Biochemist: The target is a DUF3806 domain-containing protein from Pseudomonadota.

Its sequence is: MQDLERLQTIIDSTQIPVTSTQELQSLGIVFGKVFVNETPDYDWWVIEDEYGKDACVRYKETTLLIFPQTMLSKRIEDGEHVDVPDFFQVLKQDLERVKNENYANA

The starting nanobody, numbered sequentially, is: QVQLVESGGGMVQPGGSLRLSCAASGFTFSNYYMSWVRRAPGKGPEWVSTISDDGSDTDYADSVKGRFTISRDNAKNTLYLQMNSLKPEDTALYYCAKLVGKDPFLPAYWGQGTQVTVSS

Folding the sequences together gives this model.
């Protein structure tokens, strides 16, 4: 959770321009690291094809993927104010609901 | 288990058209929002389009508005993307996605992708 507060500080400081997609996506990777460390059954994965590799977070052995590099960057690029700790809690709540509704076989 | 199988990709000249299909199984298709997402060379995932569970509400990325049309057939458990006026910048691997909720930028179940190449 301290990493989320540090991430919020960086976003709020305007040290990273909103048009700097690469830097914004790096902040998303830090967010993803916190998520993986705090939520069981989610691990880093690499989706790979002829166009390259993208890091993502995967639930168990399923096709449920999270691209943390785009979750934050897209919201920031769209001009949305991001409350990082709140976003993290809402994401956890949504995923718990999904596990109860869509993943009876897991 | 959730399974999504994309098809209909191929090579086409600029200005051409393609229709992508996504066969869905392992869940009640008509209960969920669906999206198309693409991955192009040197770029991360890019949202293309989202359609509501009953098909009544659609949304598109600015780069494809007016050219692409998302649709679904809930009786056949199939999602479609009609792509018209294709441009070289539309070249990508296109993925069908079952959304967790309604927001295409949150977690989703992905298929394997179908390749679309637009080149002269």
């Amino acid at each position: 959770m301290q990493d989320l507060e540090r991430l919020q500080t960086i976003i709020d400081s305007t040290q990273i321009p909103v048009t700097s997609t690469q830097e914004l996506q790096s902040l998303g990777i830090v967010f993803g690291k916190v998520f993986v460390n705090e939520t069981p059954d989610y691990d880093w994965w690499v989706i790979e094809d002829e166009y390259g590799k993208d890091a993502c977070v995967r639930y168990k052995e399923t096709t449920l993927l999270i691209f943390p590099q785009t979750m934050l960057s897209k919201r920031i690029e769209d001009g949305e104010h991001v409350d990082v700790p709140d976003f993290f809690q809402v994401l956890k709540q949504d995923l718990e609901r999904v596990k109860n509704e869509n993943y009876a076989n897991a | 288990q959730v399974q999504l199988v994309e098809s209909g990709g191929g090579m086409v000249q600029p200005g051409g058209s393609l229709r992508l299909s996504c066969a869905a199984s392992g869940f009640t298709f008509s209960n969920y929002y669906m999206s198309w997402v693409r991955r192009a060379p040197g770029k991360g995932p890019e949202w293309v389009s989202t359609i509501s569970d009953d098909g009544s509400d659609t949304d598109y990325a600015d780069s494809v508005k007016g050219r692409f049309t998302i649709s679904r057939d809930n009786a056949k458990n199939t999602l479609y993307l009609q792509m018209n006026s294709l441009k070289p910048e539309d070249t990508a691997l296109y993925y069908c996605a079952k959304l967790v909720g309604k927001d295409p930028f949150l977690p989703a179940y992905w298929g394997q992708g179908t390749q679309v190449t637009v080149s002269s």

Structural biologist: All the structures and outcomes here are computed predictions, with no experimental check.

Biochemist: What does Val100Thr with Asp103Ile do in the nanobody's CDR3 loop?

Structural biologist: That mutant ranks worse than the start. In the parent, our best design so far, Val100 rests against target Val98 and Asp103 forms a salt bridge with target Arg75. Isoleucine cannot keep that charge pair, but the mutant has no reliable placement, and either mutation could be responsible.

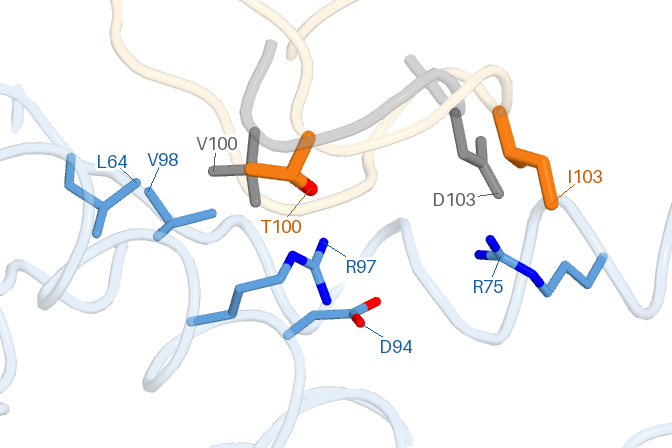
Val100Thr and Asp103Ile near target Arg75 and Val98, with old side chains gray, new ones orange and target residues blue. In every panel, a dashed line is a polar contact in that particular model; the description keeps to bonds found in a majority of the models.

Biochemist: And Ala108Trp, further along CDR3?

Structural biologist: It is expected to reduce affinity. The parent's Ala108 makes a backbone-to-backbone hydrogen bond with target Leu65, in a strand. The mutant's binding mode is uncertain, but I infer that chains this close leave little room for tryptophan.

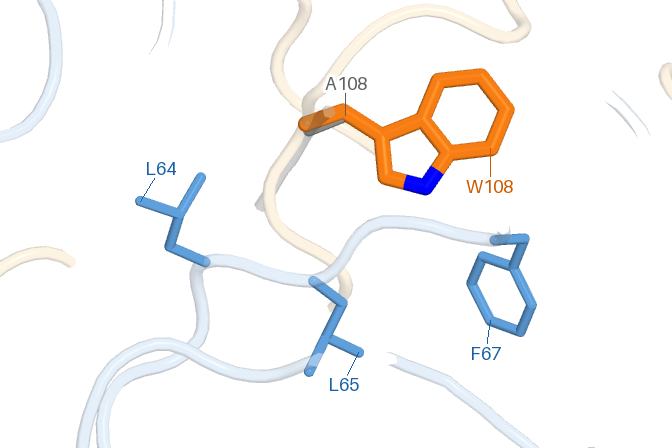
Ala108Trp beside target Leu64, Leu65 and Phe67.

Biochemist: What about its neighbor, Pro107Ser?

Structural biologist: This is favored by the calculation and becomes the parent. Proline lies against target Ile66, Leu91 and Leu95, which serine only grazes. Meanwhile, binder Phe105 leaves target Lys74 for Phe67 and Thr70, gaining a backbone hydrogen bond with Phe67. Removing proline's rigid ring may let the loop settle differently.

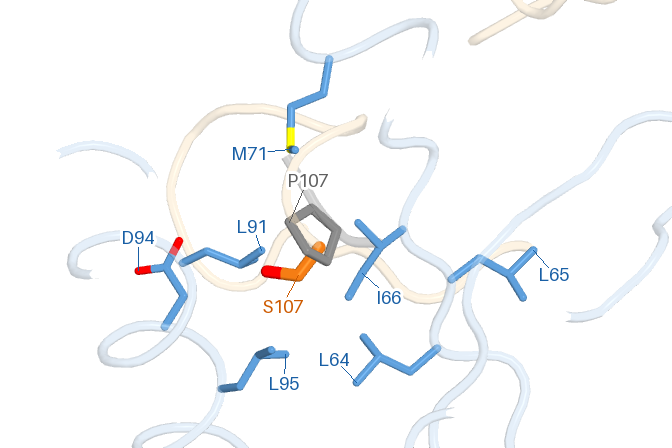
Pro107Ser among target Ile66, Leu91 and Leu95.

Biochemist: With Ser107 in place, how do Asp103Glu and Tyr109Lys fare?

Structural biologist: The predicted effect is strongly negative. The parent's Asp103 pairs with target Arg75, and its Tyr109 leans on target Thr63 and Leu64. Glutamate lengthens the acid, while lysine replaces a ring with a positive charge. Without a dependable model of the complex, I cannot say which contacts suffer.

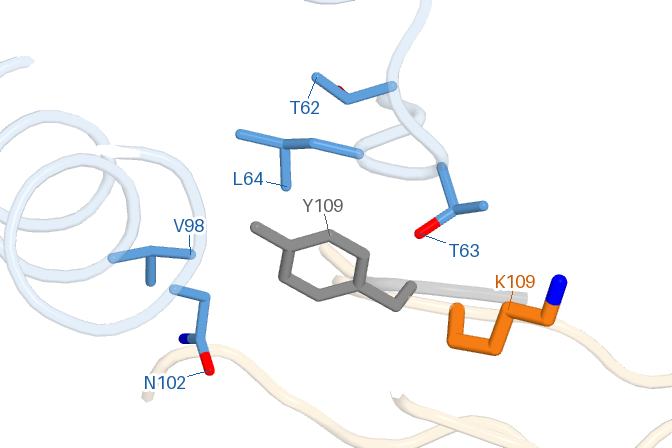
Tyr109Lys near target Thr63, Leu64 and Asn102.

Biochemist: What happens with Leu106Gly?

Structural biologist: It ranks far worse. Binder Leu106 sits against a hydrophobic patch formed by target Met71, Phe87 and Leu91, all on helices. The mutant cannot be placed with confidence; presumably glycine leaves that patch uncovered and loosens the loop.

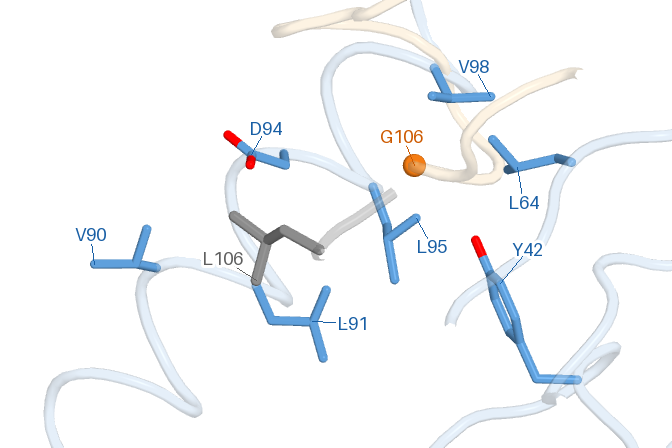
Leu106Gly laid onto the parent's pose, near target Leu91, Asp94 and Leu95.

Biochemist: And Phe105Val together with Ala108Leu?

Structural biologist: They are expected to hurt a great deal. In the parent, these positions make backbone hydrogen bonds with target Phe67 and Leu65, and the Phe105 side chain meets target Phe67, Thr70 and Met71. Valine may cover too little and leucine may crowd the strand, though no trustworthy arrangement emerges to show either.

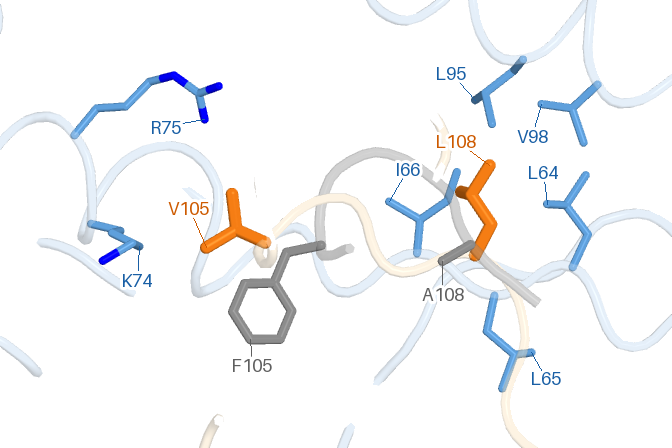
Phe105Val and Ala108Leu with target Leu65, Ile66 and Lys74.

Biochemist: How about Phe105Glu with Tyr109His?

Structural biologist: That pair is strongly disfavored by the calculation. A charge replaces the ring lying on target Phe67, Thr70 and Met71, and a smaller ring replaces the tyrosine by target Thr63 and Leu64. Lost nonpolar contact is a plausible cost, but the mutant's geometry is unresolved.

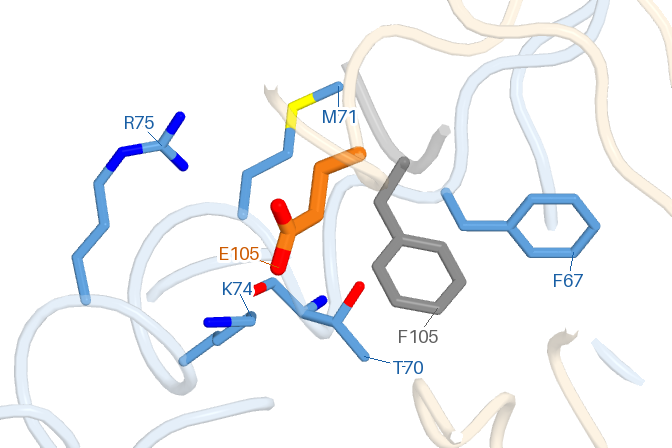
Phe105Glu near target Phe67, Thr70 and Met71.

Biochemist: What of Phe105Gln with Ser107Arg?

Structural biologist: A large reduction in affinity is expected. Glutamine removes the same aromatic ring without adding charge, while arginine puts a long, charged chain where serine just skims a mostly hydrophobic target surface. Either could be costly, and the new contacts are too uncertain to read.

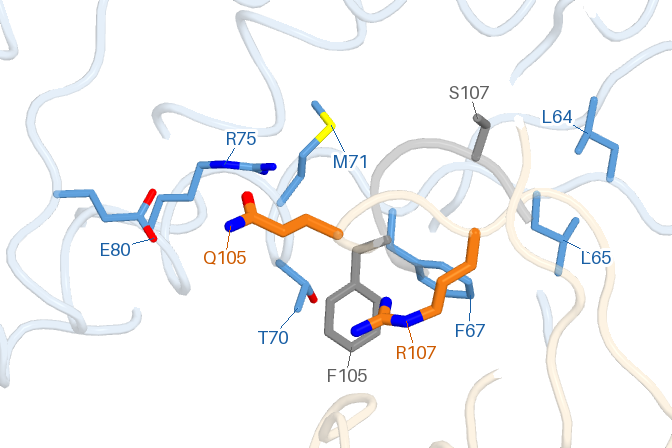
Phe105Gln and Ser107Arg laid onto the parent's pose, with target Leu65, Phe67 and Met71.

Biochemist: What does Lys98Leu do, at the start of CDR3?

Structural biologist: It ranks worse. Binder Lys98 has no consistent target contact in the parent, and the mutant lacks a reliable placement, so the contacts do not explain this.

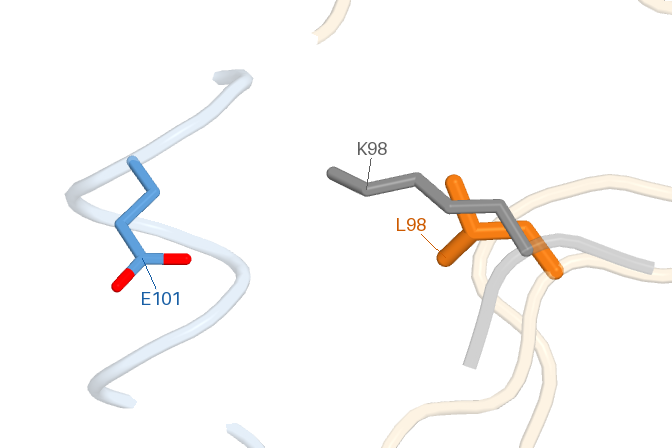
Lys98Leu with target Glu101.

Biochemist: And Val100Glu combined with Leu106Arg?

Structural biologist: The predicted effect is large and negative. In this parent, Val100 touches target Asp94 and Val98, its backbone bonding to Arg97, while Leu106 covers the hydrophobic patch. Glutamate might be repelled by target Asp94, and arginine by target Arg75, but there is no dependable structure to confirm that.

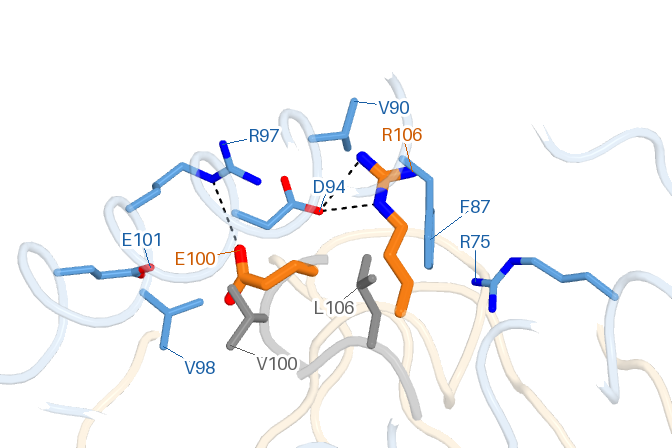
Leu106Arg and Val100Glu near target Arg75, Phe87, Asp94 and Val98.

Biochemist: How does Phe105Tyr with Ala108Gly compare?

Structural biologist: It is disfavored by the calculation. Tyr105 gives up the contacts with target Phe67, Thr70 and Met71, backbone bond included, to lie on Lys74 and hydrogen-bond to Asp78. Gly108 keeps the backbone bond with target Leu65. New contacts elsewhere, such as binder Val2 against target Asn102, evidently do not compensate, and this pair alone cannot assign the blame.

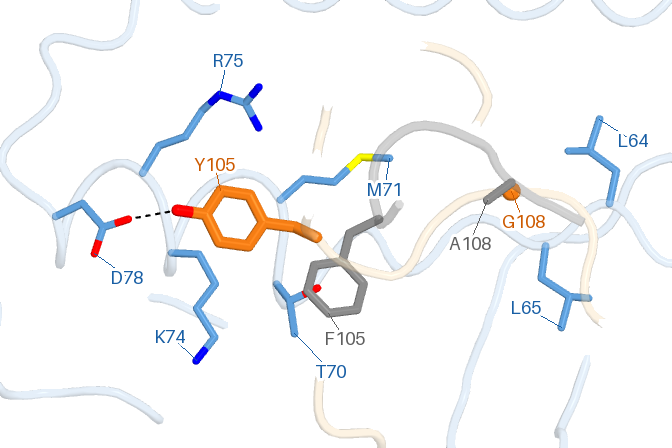
Phe105Tyr and Ala108Gly with target Leu65, Lys74 and Asp78.

Biochemist: What about two glycines, Leu106Gly and Ala108Gly?

Structural biologist: That mutant ranks far worse. It strips away the leucine facing target Met71, Phe87 and Leu91 and the methyl group of Ala108, and no clear binding mode remains. Leu106Gly alone carries a large penalty, so it may be enough to account for this.

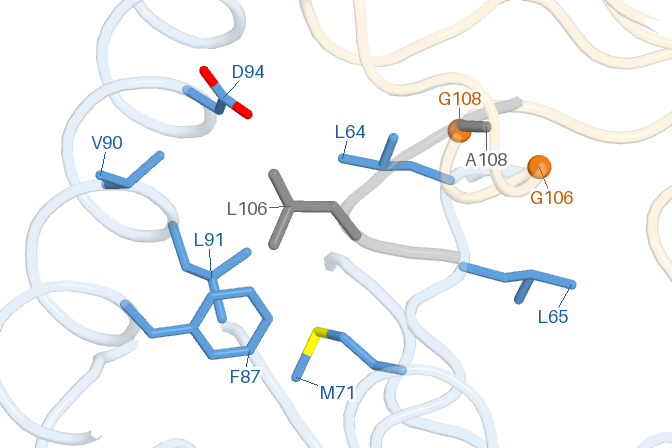
Leu106Gly and Ala108Gly laid onto the parent's pose, near target Leu65, Met71 and Phe87.

Biochemist: And Leu106His with Ala108Val at the same positions?

Structural biologist: These are expected to hurt severely. Histidine brings a polar ring to the target's hydrophobic patch, and valine branches right beside the backbone bond to target Leu65. Both could fit poorly, although the modelled complex is too uncertain to tell.

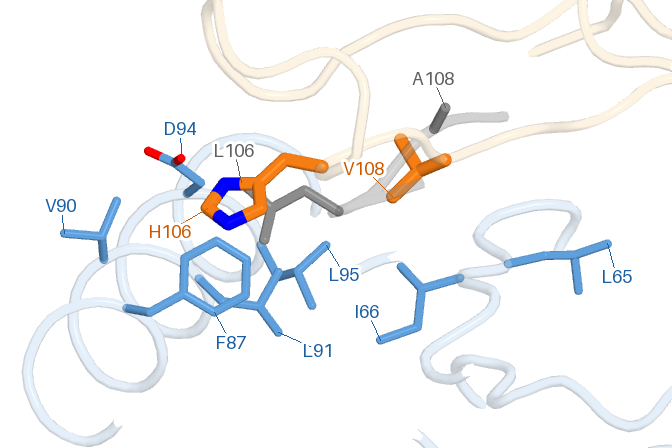
Leu106His and Ala108Val near target Leu65, Phe87 and Leu91.

Biochemist: What comes of Ser107Gly with Tyr109Asp?

Structural biologist: They are expected to enhance affinity, and both carry forward. Gly107, like serine, only brushes the target. Asp109 stays against target Thr63 and Leu64 and adds hydrogen bonds to Thr63, Tyr103 and the Leu64 backbone. In the framework, Val2 gains contact with target Asn102 and Tyr103, while Pro45 loses target Phe67. A short hydrogen-bond acceptor seems to suit this site, but glycine's flexibility may contribute too.

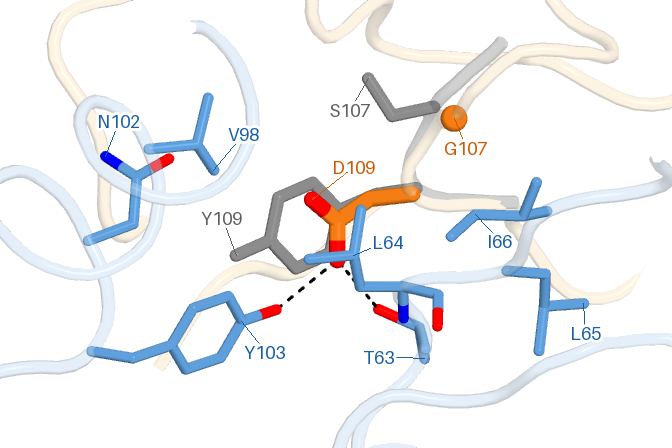
Tyr109Asp and Ser107Gly with target Thr63, Leu64, Ile66 and Tyr103.

Biochemist: On that parent, what does Phe105Tyr do alone?

Structural biologist: It ranks about the same, so phenylalanine stays. Tyrosine again trades target Phe67, Thr70 and Met71 for Lys74, suggesting that either aromatic ring can find a workable position. That casts suspicion on Ala108Gly in the earlier pairing with tyrosine, though the parents differ.

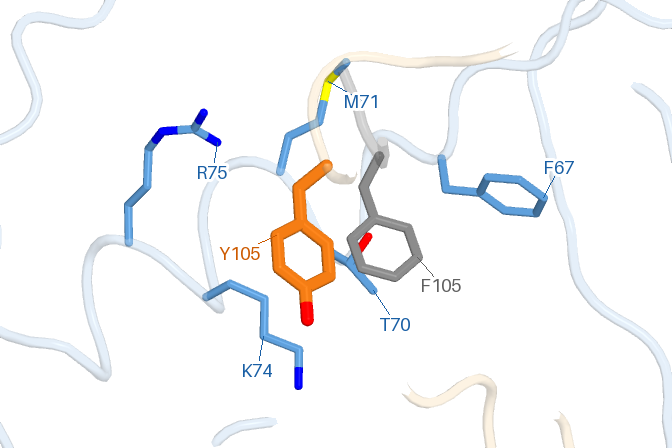
Phe105Tyr beside target Phe67, Thr70, Met71 and Lys74.

Biochemist: How about Gly101Tyr with Gly107Phe?

Structural biologist: The calculation disfavors them heavily. Both glycines make only glancing contact, Gly101 with target Asp94 and Gly107 with target Leu64, Leu65 and Ile66. The mutant has no convincing placement; large rings may lack room or prevent a bend that glycine allows.

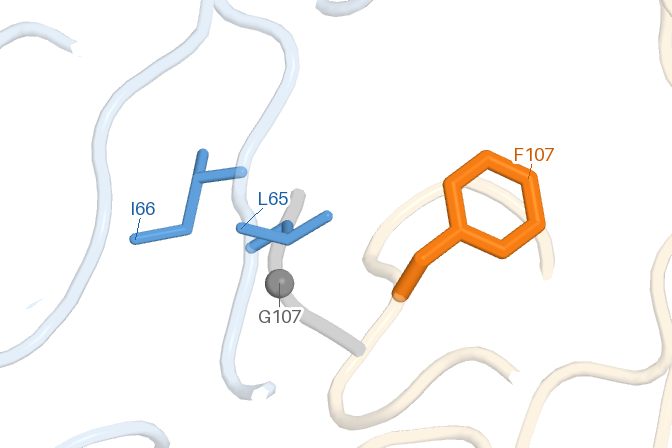
Gly107Phe beside target Leu65 and Ile66.

Biochemist: And Val100Glu by itself?

Structural biologist: It is expected to reduce affinity sharply. Valine contacts target Asp94, Leu95 and Val98, with a backbone hydrogen bond to Arg97. Glutamate keeps only Val98 and bonds to target Asn102 instead. Binder Tyr32, in CDR1, also loses its hydrogen bond to target Glu101. A negative charge probably sits badly on a helix already carrying Asp94 and Glu101.

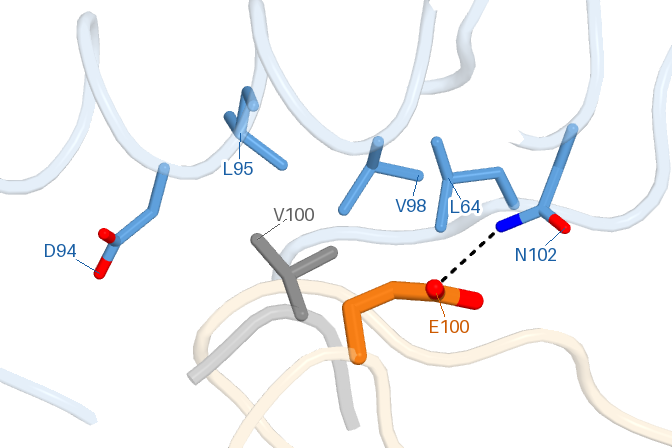
Val100Glu near target Asp94, Leu95, Val98 and Asn102.

Biochemist: What does Val100Ser with Leu106Glu give?

Structural biologist: The predicted effect is positive, and both mutations are kept. Ser100 sheds valine's nonpolar contacts but retains the backbone bond to target Arg97. Glu106 loses target Leu91, still lies against Met71 and Phe87, and forms a salt bridge with Arg75, while binder Asp103 now pairs with target Lys74. Glutamate's carbon chain may partly stand in for leucine as its tip reaches the positive charge, but neither mutation is assessed alone.

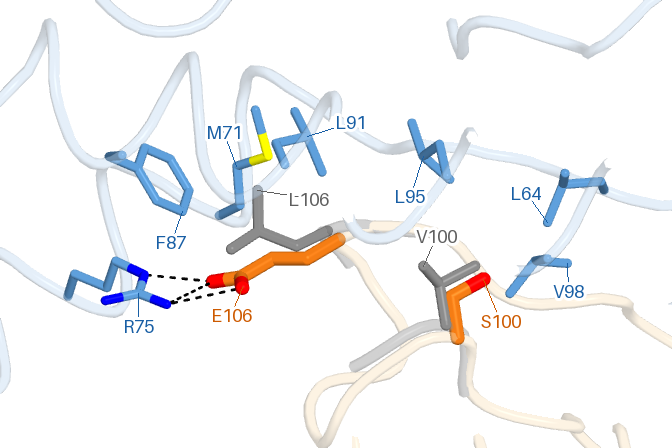
Leu106Glu and Val100Ser with target Met71, Arg75, Phe87 and Val98.

Biochemist: Which design is best overall?

Structural biologist: That one, carrying Val100Ser, Leu106Glu, Pro107Gly and Tyr109Asp relative to the start. It ranks far better than the starting nanobody, and its predicted interface is moderately confident.

Its sequence is: QVQLVESGGGMVQPGGSLRLSCAASGFTFSNYYMSWVRRAPGKGPEWVSTISDDGSDTDYADSVKGRFTISRDNAKNTLYLQMNSLKPEDTALYYCAKLSGKDPFEGADWGQGTQVTVSS

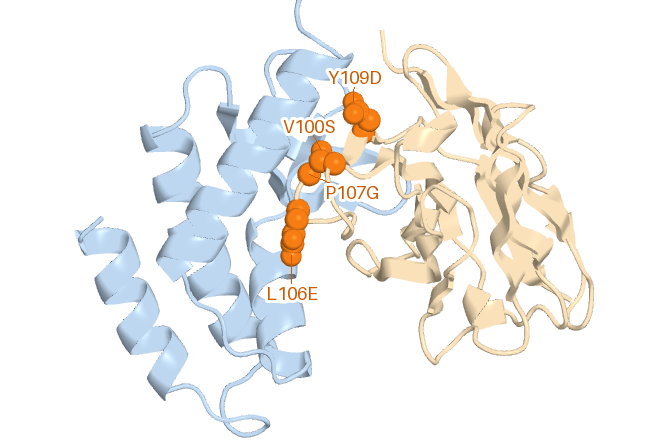
The final complex, with the target pale blue, the binder pale orange and side chains that differ from the start as orange spheres.

Biochemist: So what does this target want from a binder?

Structural biologist: The predictions favor backbone pairing, with binder Phe105, Ala108 and Trp110 bonding to target Phe67, Leu65 and Thr63 respectively. The framework adds salt bridges from Arg39 to target Asp49 and Asp54, and Pro41, Leu93 and Gln115 gather around target Tyr51, although no mutation tests those contacts.

Within CDR3, they favor an aromatic ring at 105, alanine at 108 and a small, flexible residue at 107. Position 106 appears to need a chain that covers target Met71 and Phe87, with glutamate also reaching Arg75. The best design has aspartate at 103 facing target Lys74, aspartate at 109 bonding to target Thr63 and Tyr103, a small neutral residue at 100, and Lys98, which now bonds to target Asn102.

The single mutants argue against glutamate at 100, glycine at 106, proline at 107, tryptophan at 108 and leucine at 98. Nonaromatic residues at 105 and bulky ones at 101 or 107 are also disfavored, but that evidence comes only from paired mutations.